# A nanobody against YlxQ: review of the interface

The site on YlxQ, an RNA-binding protein from Lactobacillales, posed a problem of mixed chemistry. Its largely helical surface presented tyrosines and a serine among acidic and basic side chains, so a binder had to cover aromatic rings while leaving nearby charges either paired or in water.

Target sequence: MNEGNRQKAMNLIGLAMRAGKLITGEELTIADIRNEKAKIVFVANDASENTKKKVKDKSSYYEVPCFELFSEAEITQMIGKPRKVFGIVDNGFAKKTKELIEG

Starting nanobody: EVQLLESGGGEVQPGGSLRLSCAASGFEFSFAIMSWYRQAPGKQREWVSTIFNYDATYYAESVKGRFTISRDNAKNTLYLQMSSLRAEDTAVYYCAKLLPGGEDIRDPSGYDYWGQGTLVTVKP

Structure prediction before any mutation:
Amino acid sequence: MNEGNRQKAMNLIGLAMRAGKLITGEELTIADIRNEKAKIVFVANDASENTKKKVKDKSSYYEVPCFELFSEAEITQMIGKPRKVFGIVDNGFAKKTKELIEG
Amino acid sequence: EVQLLESGGGEVQPGGSLRLSCAASGFEFSFAIMSWYRQAPGKQREWVSTIFNYDATYYAESVKGRFTISRDNAKNTLYLQMSSLRAEDTAVYYCAKLLPGGEDIRDPSGYDYWGQGTLVTVKP
């Protein structure tokens, strides 16, 4: 993902947070994967291997896209609180974010 | 329509090696969790190995260290590299696709799509 698209994705995720279109936290995000509300999921690239595995496995079982693009510090900047896991629960925001990630 | 086609089976001596392939079509292979199962004559279908879409791998204890599951998403192909083959490995080997939302890789009822199988015979 190029640097311009990275910044646009971070801005879009921040906007999605302010619009109430994110679910944040490991347990709540996993619940929304299971109930098909999460459209795209992120796990911090500096999260523990146990956390990464748990989130990535659940995402795989439900065929939900999962990305390790941001550190916990970057997620904190976007969301305004420390989180290692979050998901986008809105189709529009999820589609635009995925387009920026994949070019 | 989902299609899975296994190949690469044959007869080998004990201690030998074989590589099985499974050609997949009709679904987004790169998102799927894929497994190998096997069925010896008169036995129930037995889980052998699973690979996740992000390449985490799991093996039955009986094959751990001897079999390697892998995938090539560009070719939509699942592989099973078998080495140190033993008589008890003689079976029809099946590739299978896990249904979305199934969370038990070892339960064959969670798999709706199966190949027709490829026979591996390890001579006594």

All structures and binding outcomes here were predicted, and no measured affinity supported them. Residues were numbered sequentially along each chain, without an antibody numbering scheme.

At the start, binder I33, F52, L98, E103 and I105 gathered around target Y61. CDR2 lay along the target helix from K53 to Y61, while CDR3 formed salt bridges with target R34, K58 and E63. Every replacement was made in the binder, and each mutant was compared with its parent, the best design up to that point.

## The surroundings of target Y61

Binding was evaluated for I to V at position 33, Y to F at position 54 and L to R at position 99, which together were predicted to hurt it. The mutant could not be placed reliably on the target. Valine shortened a side chain that had rested on target S60 and Y61, and phenylalanine lacked the hydroxyl that probably bonded to target D57. Binder L99 had only grazed target Y61. No single replacement could be blamed.

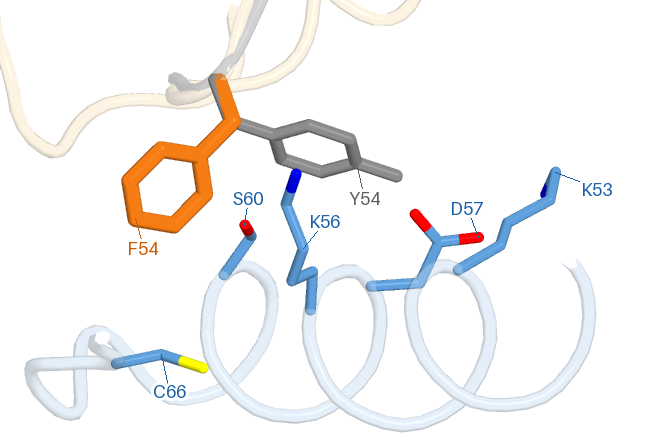
Y to F at position 54, overlaid on the parent's pose, with the old side chain gray, the new one orange and target residues including K56, D57 and S60 blue. Dashes in these pictures mark polar contacts in a single prediction; the text counts only contacts that most of the models share.

As a result of E to M at position 103, predicted affinity was lost, and no dependable complex emerged. The glutamate had formed salt bridges with target R34 and K58 and a hydrogen bond with target Y62. Methionine might still have covered the tyrosines, but it offered no charge, which probably explained the loss.

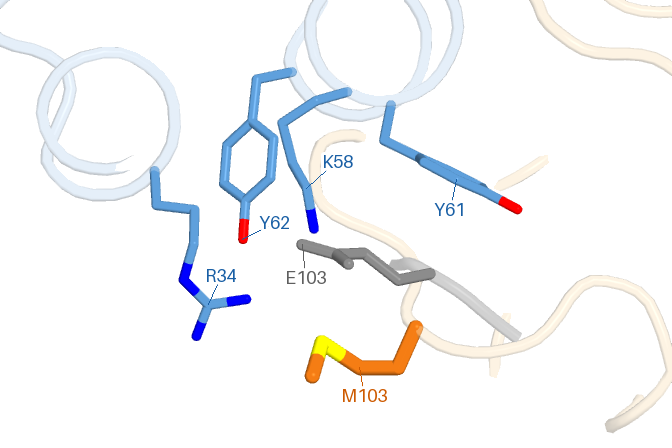
E to M at position 103, overlaid on the parent's pose beside target R34, K58, Y61 and Y62.

After I to V at position 33 and F to R at position 52, the binder was expected to hold the target more loosely than the parent did. Its placement was uncertain. Both original residues had lain against target S60 and Y61, so shrinking one and charging the other may have thinned that nonpolar cover.

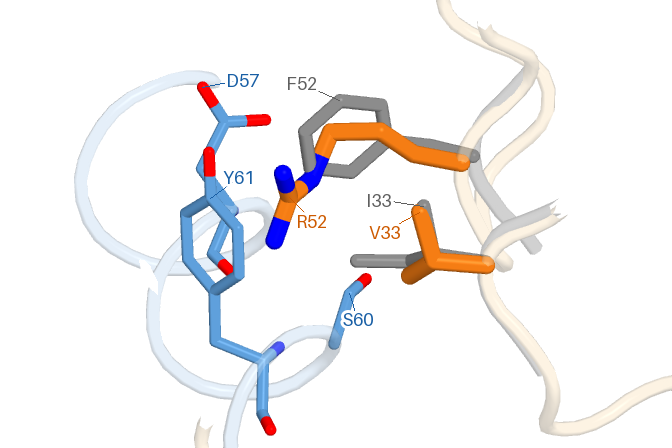
F to R at position 52 and I to V at position 33, overlaid on the parent's pose near target D57, S60 and Y61.

## CDR3 and the stretch from target Y61 to E63

With P to R at position 100 and G to S at position 102, the computed verdict was a large improvement, and this mutant became the parent. Proline had touched only target E63. Arginine lay along target E36, Y62 and E63, forming a salt bridge with E36 and a hydrogen bond to the backbone of Y62. Serine, like the glycine, scarcely met target Y61, so arginine seemed the likelier contributor, although the pair was not separated. Binder F31 also gained contact with target E63, while binder E103 lost its bond to target Y62 and binder I105 left target Y61.

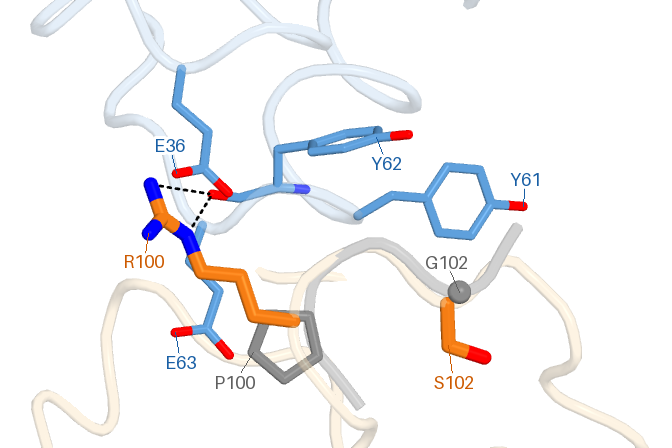
P to R at position 100 and G to S at position 102, with target E36, Y61, Y62 and E63.

K to H at position 97 and R to K at position 100 together hurt modelled binding. Histidine, shorter and mostly neutral, gave up the salt bridge with target E63. Lysine at 100 still touched target Y62 and E63 but made neither the bridge to target E36 nor the backbone bond, suggesting that positive charge alone did not reproduce arginine's contacts.

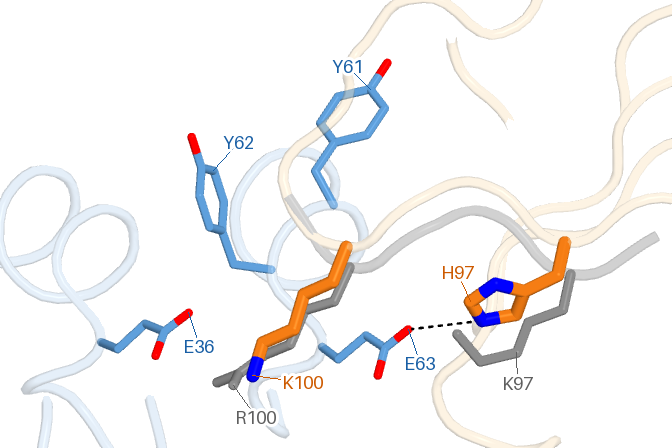
R to K at position 100 and K to H at position 97, with target E36, Y62 and E63.

Much predicted affinity was lost through N to H at position 53, G to L at position 101 and E to Q at position 103. No credible pose was found. Glutamine removed the charge paired with target K58, leucine may have disturbed the backbone bond to target Y61, and histidine may have fitted poorly against target S60.

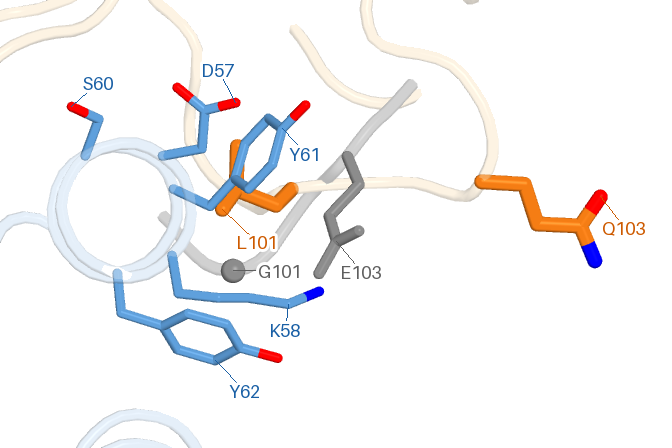
E to Q at position 103 and G to L at position 101, overlaid on the parent's pose near target K58 and Y61.

After R to Y at position 100, the modelled binder held on far more loosely than the parent. Tyrosine kept the packing and the bond to the target Y62 backbone, but offered target E36 a hydrogen bond in place of a salt bridge. Binder K97 also lost its bridge to target E63, and binder F31 its contact with target P65. New hydrogen bonds from binder Y58 and E103 to target D57 and Y62, respectively, apparently could not make up for the lost charge pairing.

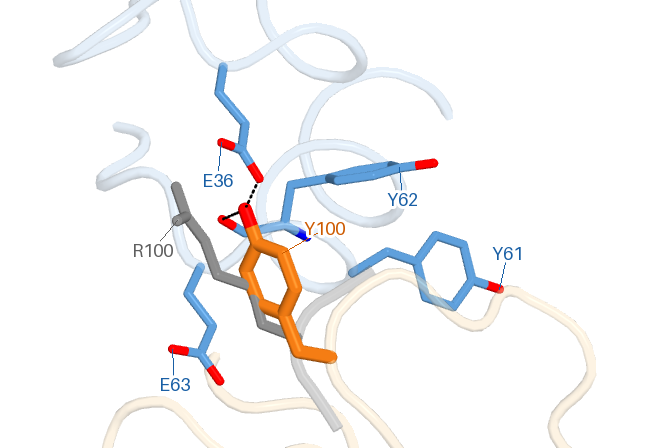
R to Y at position 100, with target E36, Y61, Y62 and E63.

## CDR1 beside target P65 and K98

When F to Y at position 31 was introduced, the predicted verdict was essentially no change, and the parent was kept. Either ring rested on target E63, P65 and K98. The hydroxyl added a hydrogen bond to that lysine, perhaps worth little more than the bonds to water it displaced.

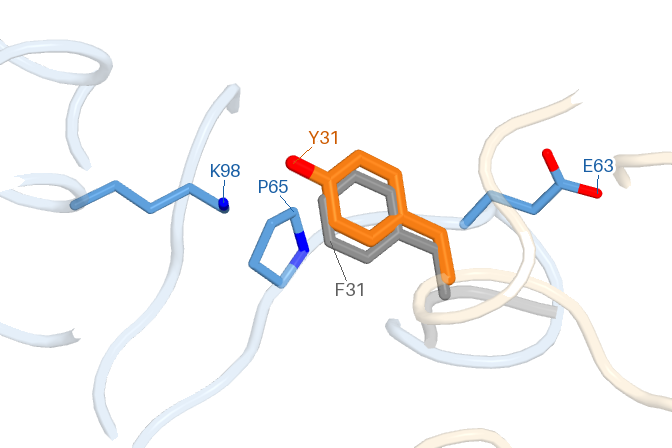
F to Y at position 31, with target E63, P65 and K98.

## CDR2 along the target helix

Binding was evaluated for N to H at position 53 with Y to E at position 58, which hurt it badly in the prediction and left the pose unresolved. The original residues had hydrogen bonded to target S60 and K53, respectively. Glutamate might have seemed a natural partner for that lysine, but nearby target D57 could have repelled it, and the histidine was an equally possible cause.

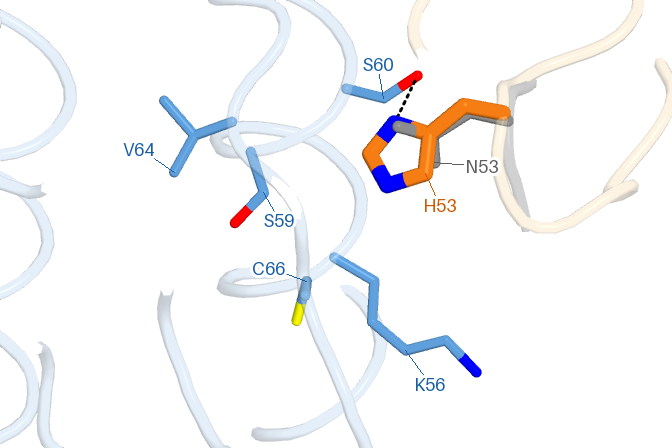
N to H at position 53, with target K56, S59, S60 and V64.

As a result of F to K at position 52, N to Y at position 53 and E to Y at position 103, computed affinity fell steeply. With no trustworthy pose, the reasons could only be inferred: the mutant gave up a ring against target Y61, added bulk beside target S60 and removed the partner of target K58.

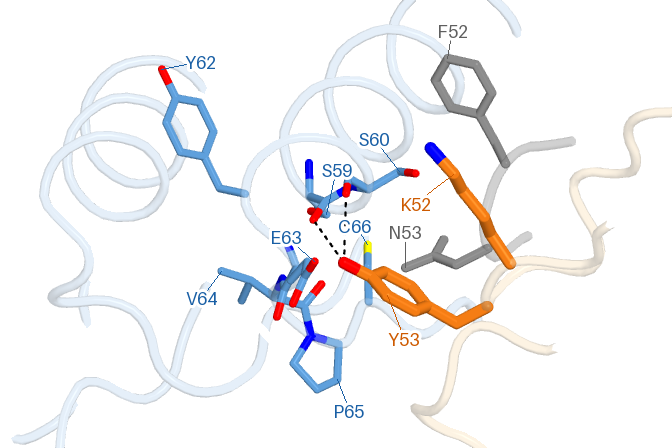
N to Y at position 53 and F to K at position 52, with target residues including S60, Y62 and E63.

After F to P at position 52 and Y to P at position 54, the predicted hold was far looser than the parent's, and no convincing complex formed. The two rings had together covered target K56, D57, S60 and Y61. Prolines could hardly span that surface and may also have distorted the loop.

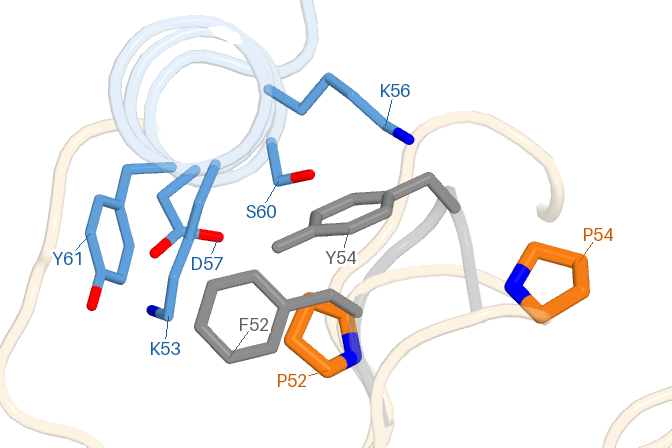
Y to P at position 54 and F to P at position 52, overlaid on the parent's pose near target K56, D57, S60 and Y61.

For Y to P at position 58, the computed verdict was severe impairment. The hydrogen bond to target K53 disappeared, and proline found no lasting contact. Binder F52 also slipped off target D57 and S60, although binder Y54 picked up the serine. This spread suggested that proline had altered how CDR2 sat on the helix.

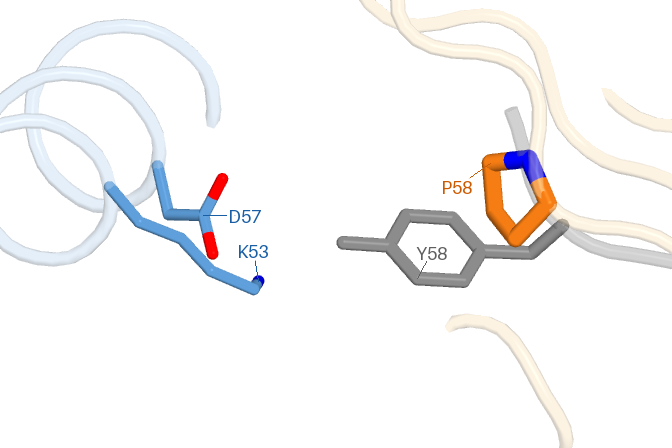
Y to P at position 58, with target K53 and D57.

N to S at position 53 helped predicted binding and was carried forward. Asparagine had pressed against target S60 and hydrogen bonded to it. Serine kept a side-chain bond, and its backbone now bonded to the same residue, plausibly because a smaller side chain let the loop settle closer.

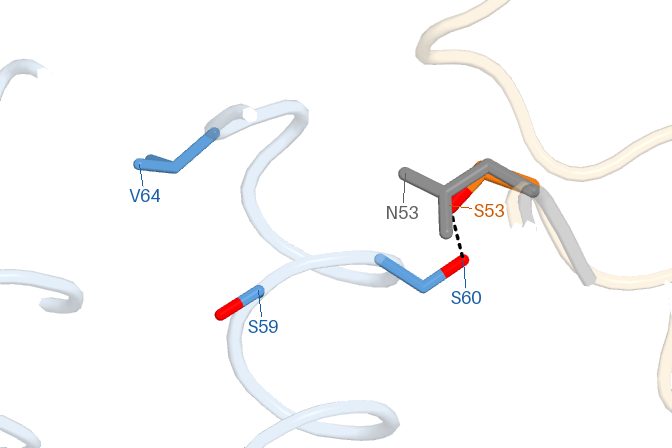
N to S at position 53, with target S59, S60 and V64.

A large loss of modelled affinity followed S to T at position 53 and Y to R at position 54, with no reliable placement. Threonine retained a hydroxyl, but its methyl group may have crowded target S60. Arginine could in principle have paired with target D57, yet it replaced a ring lying on target K56 with a like charge.

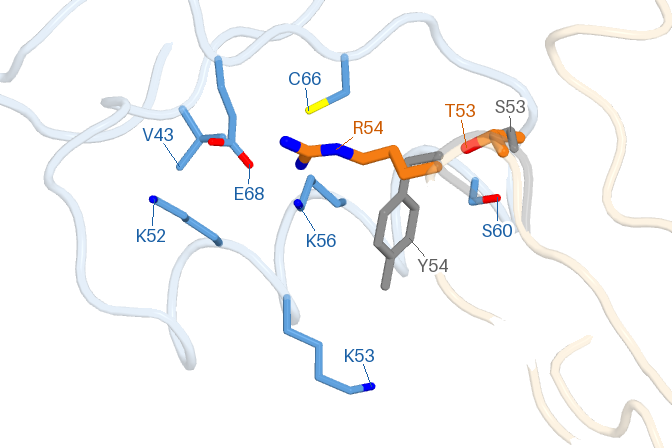
Y to R at position 54 and S to T at position 53, overlaid on the parent's pose near target K53, K56 and S60.

## The tyrosine patch and its borders

After F to Y at position 52, R to F at position 100 and G to R at position 101, the binder was expected to hold on far more loosely than the parent. Its new contacts could not be established. Phenylalanine could not form the salt bridge with target E36, and the other replacements added bulk near target Y61, where there may have been little room.

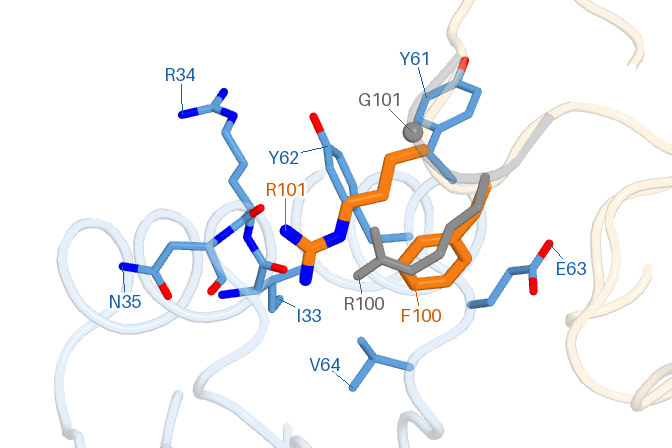
R to F at position 100 and G to R at position 101, overlaid on the parent's pose near target Y61, Y62 and E63.

With I to G at position 33, G to D at position 101 and E to L at position 103, the predicted verdict was strong impairment, and the pose was indeterminate. Glycine stripped away the side chain covering target S60 and Y61, and leucine could not pair with target K58. An acid at position 101 did not rescue the combination and may have strained the loop.

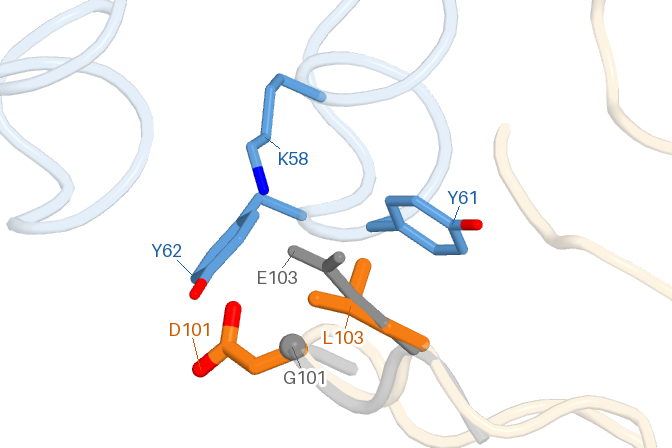
E to L at position 103 and G to D at position 101, overlaid on the parent's pose near target K58, Y61 and Y62.

Binding was evaluated for E to T at position 28, F to Y at position 31 and L to R at position 99, which together were predicted to help. All three entered the parent, but the contacts did not explain the gain. Position 28 still had no stable partner, position 99 still only brushed target Y61, and the ring at 31 stayed on target E63, P65 and K98. Tyrosine alone had earlier made no difference, so a more positive binder may have suited the acidic residues nearby.

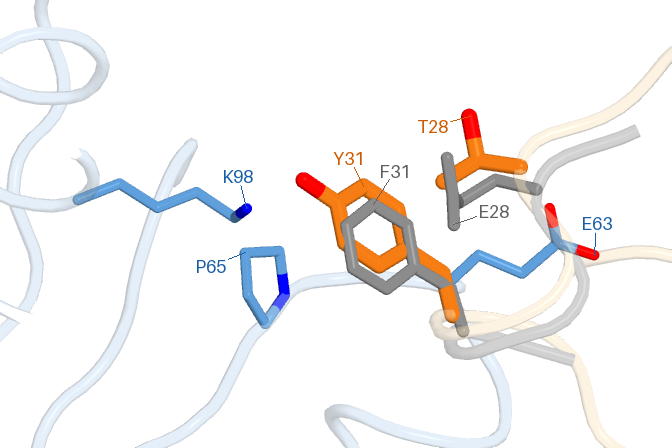
F to Y at position 31 and E to T at position 28, with target E63, P65 and K98.

As a result of R to E at position 100, predicted affinity dropped sharply, and the binder had no well-defined pose. The reversal put an acid where arginine had lain against target E36 and E63, most likely turning attraction into repulsion.

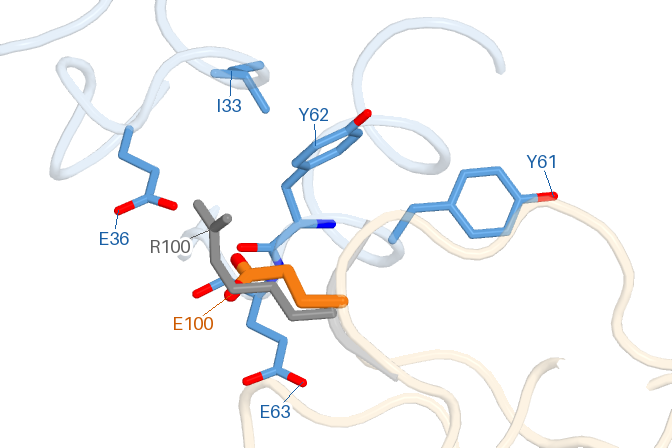
R to E at position 100, overlaid on the parent's pose near target E36, Y62 and E63.

After F to R at position 52, the modelled binder held the target more loosely than the parent. Arginine stayed against target D57 and Y61, gaining a salt bridge with D57 and hydrogen bonds to target S60 and Y61. However, binder S53 lost its bonds to target S60, even as binder Y54 came into contact with that serine. The new polar contacts apparently did not repay the loss of the ring and of the neighboring bonds.

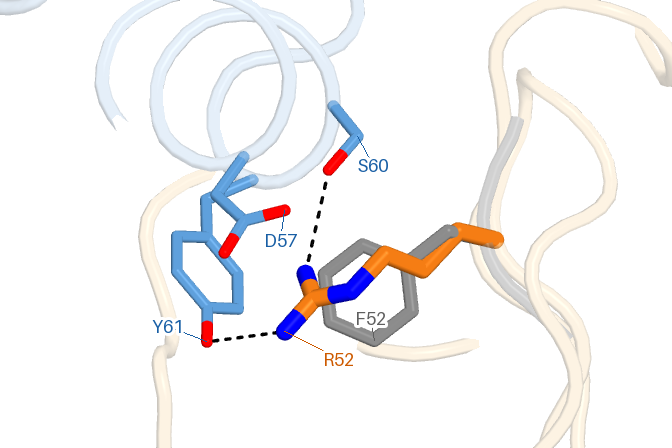
F to R at position 52, with target D57, S60 and Y61.

## The interface as a whole

The best design of the series carried E to T at position 28, F to Y at position 31, N to S at position 53, L to R at position 99, P to R at position 100 and G to S at position 102. It was predicted to bind far better than the start, and its interface was modelled with confidence.

Its sequence: EVQLLESGGGEVQPGGSLRLSCAASGFTFSYAIMSWYRQAPGKQREWVSTIFSYDATYYAESVKGRFTISRDNAKNTLYLQMSSLRAEDTAVYYCAKLRRGSEDIRDPSGYDYWGQGTLVTVKP

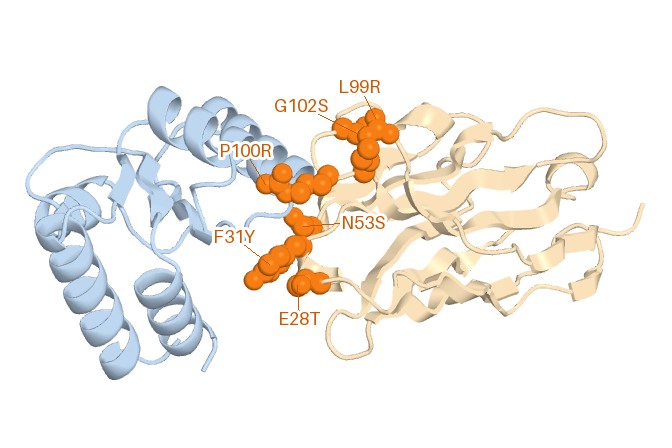
The final complex, with the target pale blue, the binder pale orange and side chains that differ from the start as orange spheres.

The predictions favored charges matched to each side of the target's tyrosines. Arginine at binder position 100 was the clearest case, reaching both target E36 and the backbone of target Y62; tyrosine and glutamate there did far worse. Glutamate at 103 paired with target K58, and lysine at 97 with target E63, although that lysine was never replaced alone.

Along the helix, the favored binder kept nonpolar I33, F52 and L98 against target Y61, Y54 on target K56 and D57, and a small hydrogen-bonding serine at 53. Glycine at 101 supplied a backbone bond, and either phenylalanine or tyrosine served at 31. Support for positions 33, 54 and 101 came from contacts and combined replacements, and for 98 from contacts alone. The predictions argued against proline in CDR2, against removing paired charges from CDR3, and against trading the ring at 52 for a charged side chain, even one that found a salt bridge.